The starting design is a 93-residue helical minibinder that lays its first two helices against the strands and loops of the flagellar protein FlbD from Micrococcales. The complexes are modeled, and every binding outcome is a prediction drawn from them, with nothing measured.

Target sequence: MIVVTRLDGRHFAVNPDLIERIFESPDTTLVMADGARFIVTEAMVEVIEKIAHFRARVISIAYNDDDEGATTRTSPRLSIIHPTGPAGGATTGGH

Starting binder: SPAEAARRYARNSIISARLIGEQLLDSAREGNPEAPRVARYMERRFRDFRSRARANGLSERQIEEVYRILQRIFDRTMAEYRRILAELRARAQ

This is the structural model for those sequences.
């Protein structure tokens, strides 16, 4: 699930596997596999980054749960600079 | 091509206006106190359309055609929004 924001400011979770298309004109619109459409306040690039981050987390959890969970949170301070990121600058930590 | 991108922008502007309007009316029907925020967003999008359309390569003819469509969507949406608010106020009495 990724969290996105309605125009009224409320957040909602969407299953990224069910997103068929994203377009921006100029409002970011998610087109769902069932035909539902949602306008969100996030830029299209930000939604794509959220999807990528979610998929990386799923893979990371699967590998850690298989072997041992002891290696979580060990990465050095990885800062990915996202000038258009959700706010707060570079503090999200490498996951 | 630039012409195809402009036509796509024109179509998508109409789709976006309808979806913004639907979200406004849904928020209003739910009694969401943030519904006015969506109404202001829709007003800004309508107000700013001509300048953004020029920046995206629409001709003045295309702008006028799309603007008429957007104006109908905006006027109908705002009329229904006001009706919903009036109905909710009456029920709260």

Helix 1 runs the length of the site. Its Asn12 rests on target Phe23 and Ser25, Ser16 on target Asp27, Leu19 on target Arg37 and Ile39, and Ile20 on target Leu7 and Ile39, while its Gln23 hydrogen-bonds to the target backbone at Leu7 and Ile39. Binder Ser27, Asn32, Glu34 and Val38 gather around target Asp8. From helix 2, Tyr41 lies across target Leu7 and Asp27, Arg45 forms a salt bridge with that aspartate, and Arg52 reaches target Pro26.

## Mutant 1: F46L

F46L versus the starting design: predicted to be equivalent. Neither phenylalanine nor leucine at this helix 2 position keeps any contact with the target, so one hydrophobic residue apparently stands in for the other. A salt bridge appears elsewhere, between binder Glu30 and target Arg6, without evident benefit. The starting design remains the current lead.

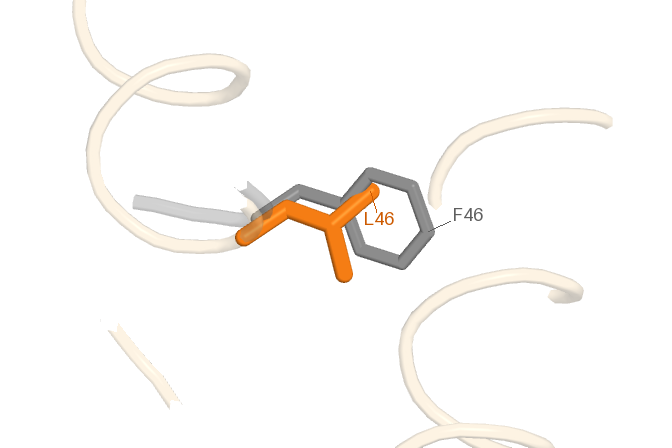
F46L, with the old side chain gray and the new one orange; target residues, blue in these close-ups, are too distant to appear here. Each close-up shows one of several predicted models, with close polar atoms joined by dashes; the discussion ignores those that don't recur across predictions.

## Mutant 2: R52K

If I had to sum up the prediction for R52K in a word, it'd be neutral. The arginine on helix 2 leans on target Pro26, whereas lysine keeps the charge but lets go of the proline. That contact seems to be worth little, and the mutation is not kept.

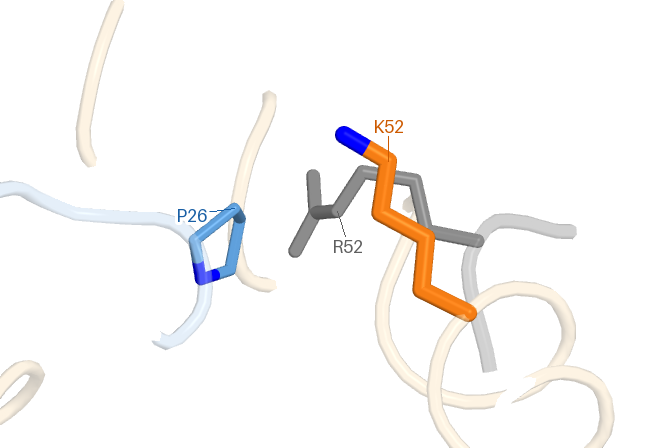
R52K beside target Pro26.

## Mutant 3: E34G

It seems that E34G, placed in the current lead, is inconsequential for predicted binding. Binder Glu34, in the loop after helix 1, sits against target Asp8, which glycine only grazes. Binder Arg52 also leaves target Pro26. Perhaps removing one acid from beside another offsets the lost packing. The lead is unchanged.

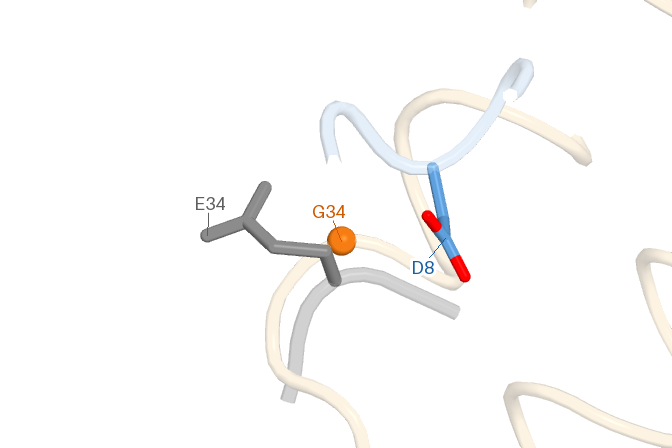
E34G beside target Asp8.

## Mutant 4: I15Y and Y41A

In this binder, I15Y with Y41A reduces predicted binding, and the pair is dropped. Ile15 on helix 1 only brushes target Phe23 and Arg37, but binder Tyr41 covers target Leu7 and Asp27 and hydrogen-bonds to the latter. The mutant cannot be placed reliably on the target. I suspect the loss of Tyr41, whose ring and hydroxyl alanine cannot replace, though added bulk at position 15 could also contribute.

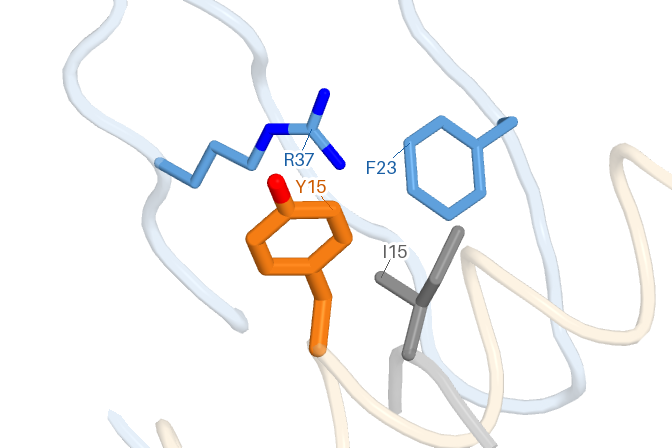
I15Y with target Phe23 and Arg37.

## Mutant 5: Y9L and R52E

Y9L plus R52E versus the current lead: computed to be about equal, so neither is kept. Tyr9 on helix 1 skims target Ser25 and Pro26, and leucine makes no lasting contact. Binder Glu52 rests on target Pro26 as the arginine does, suggesting that charge matters little at this edge.

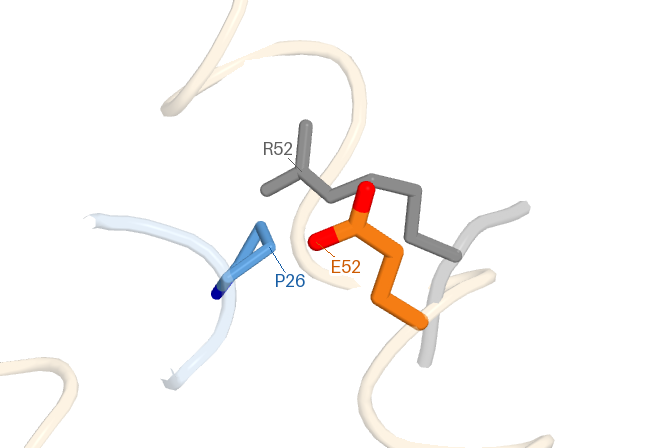
R52E beside target Pro26.

## Mutant 6: S16K

In a word, the prediction for S16K is worse, and serine stays. Binder Ser16 sits midway along helix 1 against target Asp27. A lysine might look like a natural partner for that acid, but no dependable bound arrangement emerges. My inference is that so long a side chain fits poorly here.

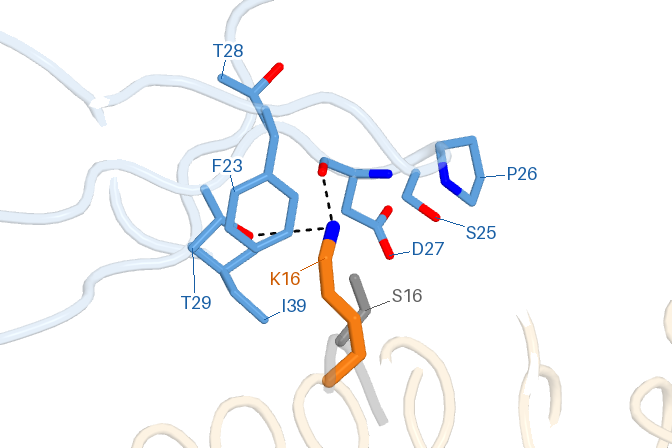
S16K among target Phe23, Ser25, Pro26, Asp27, Thr28, Thr29 and Ile39.

## Mutant 7: I20R and E34N

It seems that I20R and E34N together are favorable to predicted binding, and this mutant becomes the current lead. Binder position 20 trades hydrophobic packing on target Leu7 and Ile39 for a salt bridge with target Asp27, although binder Arg45 stops packing on that aspartate. In the binder's loop, Asn34 stays against target Asp8 and adds a hydrogen bond to its backbone.

Both changes make sense near acidic residues, since one supplies a positive charge and the other replaces a negative charge with a neutral donor. They arrive together, so I can't divide the credit.

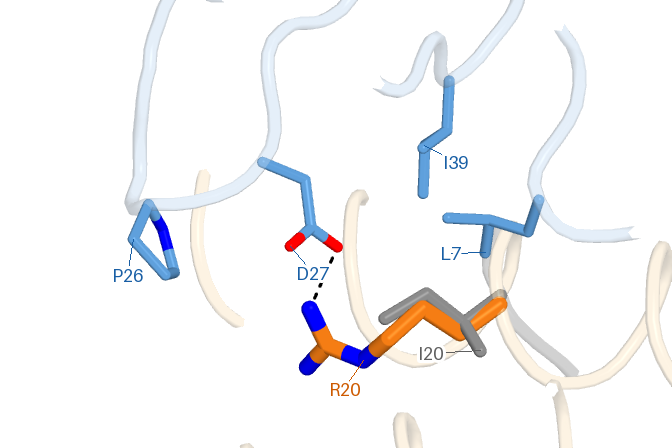
I20R with target Leu7, Pro26, Asp27 and Ile39.

## Mutant 8: S16K and R20E

In this binder, S16K with R20E sharply reduces predicted binding, and both are discarded. In the lead, Ser16 lightly touches target Phe23, Ser25, Asp27, Thr29 and Ile39, while Arg20 pairs with target Asp27. The mutant has no trustworthy pose to inspect. Glutamate probably turns that attraction into repulsion, on top of a lysine already unfavorable in the starting design.

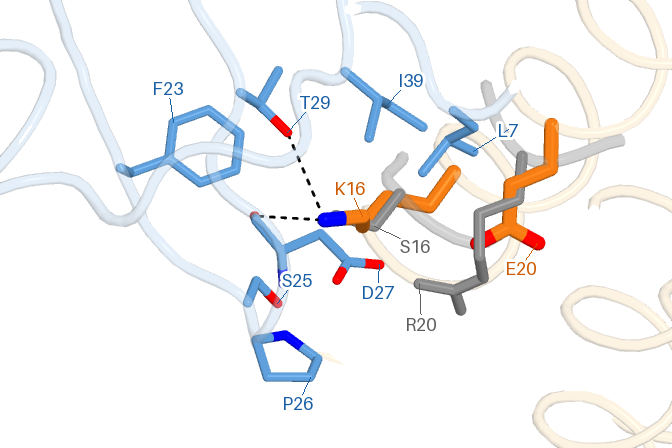
S16K and R20E with nearby target residues, including Leu7, Phe23, Asp27 and Ile39.

## Mutant 9: S51G

S51G versus the current lead: equivalent in the prediction. This helix 2 position holds no stable contact with the target as either residue. Glycine can loosen a helix, but no penalty shows here, and the lead keeps its serine.

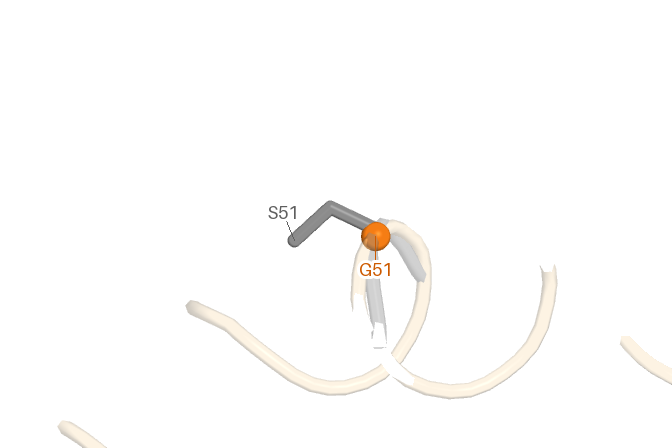
S51G, with the old binder superposed on the new pose and no target residue near enough to draw.

## Mutant 10: S27E

My one word for the computed effect of S27E would be worse. Binder Ser27, late in helix 1, hydrogen-bonds to target Asp8. Glutamate still touches that residue but replaces the bond with a close approach of two negative charges, the likely source of the penalty. Binder Gln23 also loses its bond to the target Leu7 backbone, and binder Asn32 its packing on target Asp8. Binder Glu30 no longer crowds that aspartate, but the relief is evidently insufficient. Serine stays.

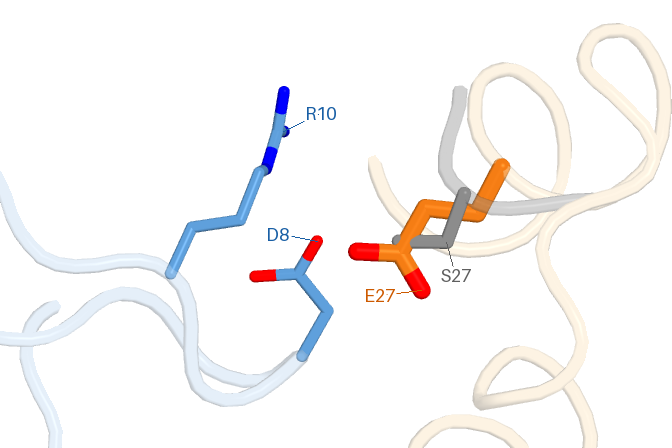
S27E with target Asp8 and Arg10.

## Mutant 11: Q23I

Placed in the current lead, Q23I seems unfavorable to modeled binding and is set aside. Both side chains reach from helix 1 to target Leu7, but only the glutamine amide can hydrogen-bond to its backbone. Since the packing survives, the missing bond is the probable cause.

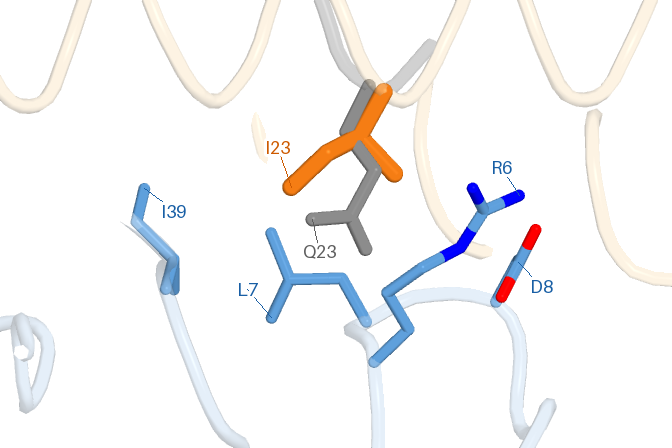
Q23I with target Arg6, Leu7, Asp8 and Ile39.

## Mutant 12: N32H and E87A

In this binder, N32H with E87A boosts predicted binding, and both enter the current lead. In the binder's loop, Asn32 hydrogen-bonds to target Asp8. Histidine gives up that bond but lies against both Asp8 and Arg10 of the target. Binder Arg20 also gains packing on target Leu7. Position 87, on helix 3, has no persistent target contact before or after. The broader reach of the histidine ring is the easier explanation, though no mutant separates the two changes.

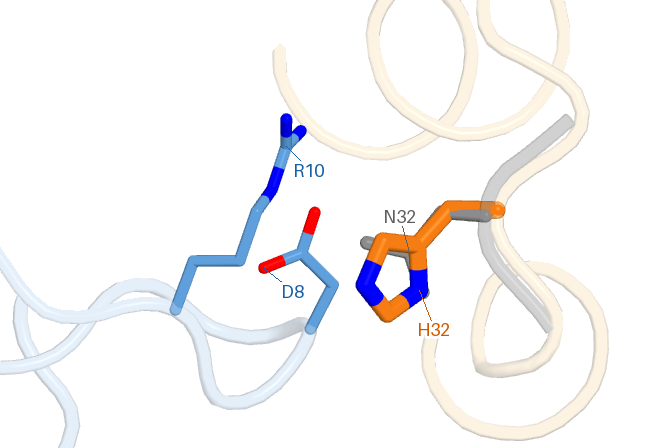
N32H with target Asp8 and Arg10.

## Mutant 13: S16T

S16T versus the current lead: predicted to be stronger, so it is carried forward. Where serine only grazes its neighbors, binder Thr16 settles against target Phe23, Asp27 and Ile39. The extra methyl group seems to fill a small gap while preserving the hydroxyl.

The surroundings adjust too. Binder Tyr9 now rests on target Pro26, and binder Arg45 gains a hydrogen bond to that proline's backbone and a salt bridge with target Asp27. Packing is lost between binder Arg20 and target Asp27, and between binder Arg52 and target Pro26.

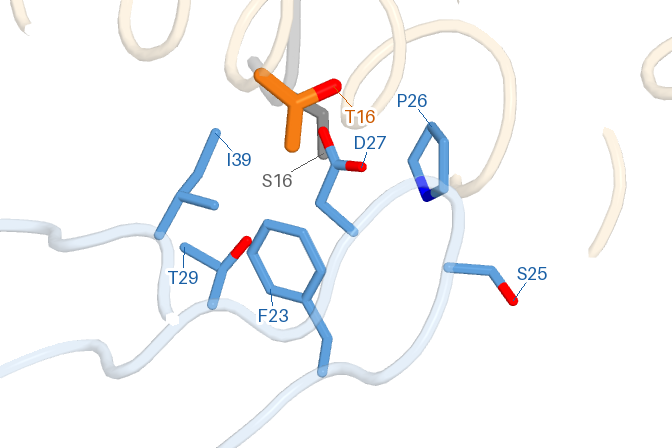
S16T among target Phe23, Ser25, Pro26, Asp27, Thr29 and Ile39.

## Mutant 14: L19E and N34A

If I had to sum up L19E with N34A, the predicted verdict would be worse. On helix 1, Leu19 spans target Arg37 and Ile39. Glutamate retains only Ile39 and forms no salt bridge with the arginine. Binder Ala34 still touches target Asp8, but the bond to its backbone is gone. Either loss could matter, and new contacts from binder Thr16 to target Pro26 and binder Gln23 to target Arg6 do not compensate. The lead stands.

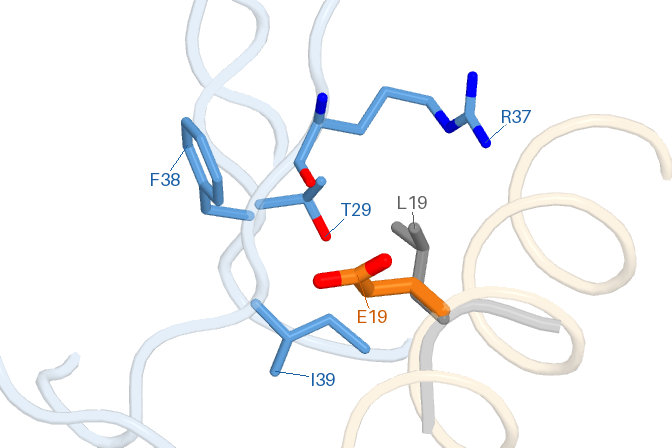
L19E with target Thr29, Arg37, Phe38 and Ile39.

## Mutant 15: L19A and E30D

It seems that L19A and E30D, placed together in the current lead, are unfavorable to computed binding, so neither is kept. At the end of helix 1, Asp30 preserves the salt bridge that Glu30 makes with target Arg10. Binder Ala19 keeps target Ile39 but falls short of target Arg37.

Nearby packing shifts as well: binder Thr16 leaves target Ile39, binder Arg20 moves from target Leu7 to Ile39, and binder Ile15 meets target Phe23. Both mutants lacking Leu19 lose its arginine contact and fare worse, which points to the leucine, although each carries a second mutation.

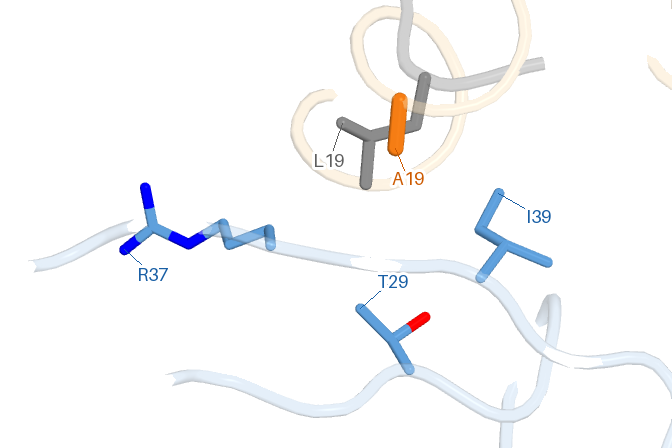
L19A with target Thr29, Arg37 and Ile39.

## Mutant 16: T16K

In this binder, T16K is expected to reduce binding, and threonine stays. Lysine keeps contact with target Phe23 and Asp27 and even hydrogen-bonds to the target backbone at Ser25 and Asp27, but it loses target Ile39. Binder Tyr9 comes off target Pro26, and binder Arg20 off target Leu7. Binder Arg45 loses its bond to the proline's backbone, though it and binder Arg52 now pack on that residue. As with S16K, I infer that a long, charged side chain suits this spot less well than a compact one, despite the new bonds.

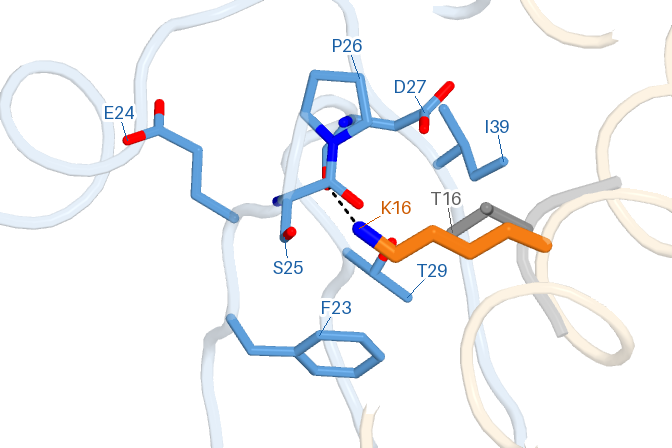
T16K with surrounding target residues, including Phe23, Ser25, Pro26, Asp27 and Ile39.

## Mutant 17: I15K and R37Y

I15K plus R37Y versus the current lead: predicted to be far weaker, and not kept. Binder Ile15 has only glancing contact with target Phe23 and Arg37, and the binder's own Arg37, on helix 2, just skirts target Leu7, Asp8 and Gly9. The mutant yields no reliable complex, and such light contacts don't explain so large a drop. Lysine might be repelled by the target's arginine, or tyrosine might crowd the target loop, but both are guesses.

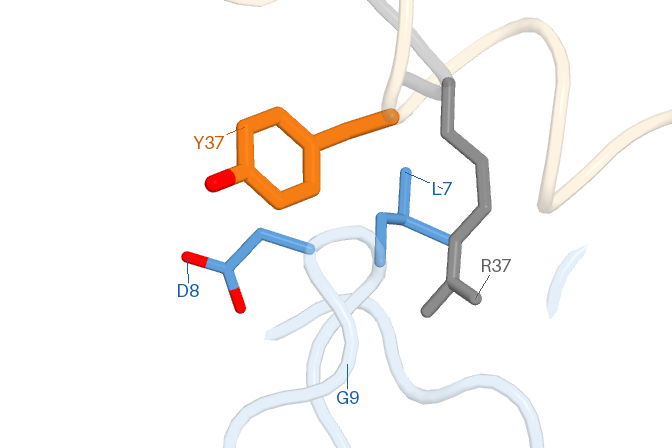
Binder mutation R37Y with target Leu7, Asp8 and Gly9.

## The resulting design

The best design overall is mutant 13, which carries S16T, I20R, N32H, E34N and E87A. It is predicted to bind far better than the start, and its interface is modeled with confidence.

Final binder: SPAEAARRYARNSIITARLRGEQLLDSAREGHPNAPRVARYMERRFRDFRSRARANGLSERQIEEVYRILQRIFDRTMAEYRRILAALRARAQ

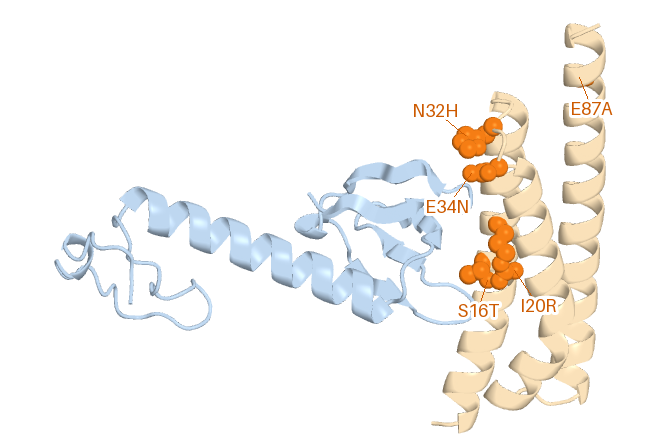
The whole final complex, with the target pale blue, the binder pale orange and the side chains that differ from the start as orange spheres.

The predictions favor a binder organized around two target aspartates and the hydrophobic surface beside them. Target Asp27 takes salt bridges from binder Arg20 and Arg45 and a hydrogen bond from binder Tyr41, whose ring also covers target Leu7. Target Asp8 is best served by neutral neighbors, with binder Ser27 and Asn34 providing hydrogen bonds and His32 and Val38 providing packing. Binder Glu30 pairs with the nearby target Arg10.

Along helix 1, the models prefer a compact threonine at 16, a glutamine at 23 that can bond to the target backbone, and probably a leucine at 19 to span target Arg37 and Ile39. Binder positions 46, 51 and 52 tolerate the changes tried. The predictions argue against lysine at 16, glutamate at 27 and a purely hydrophobic replacement at 23. On the less direct evidence of paired mutations, they also discourage an acid at 20, shrinking or charging Leu19, removing the ring at 41, and disturbing binder Ile15 and Arg37.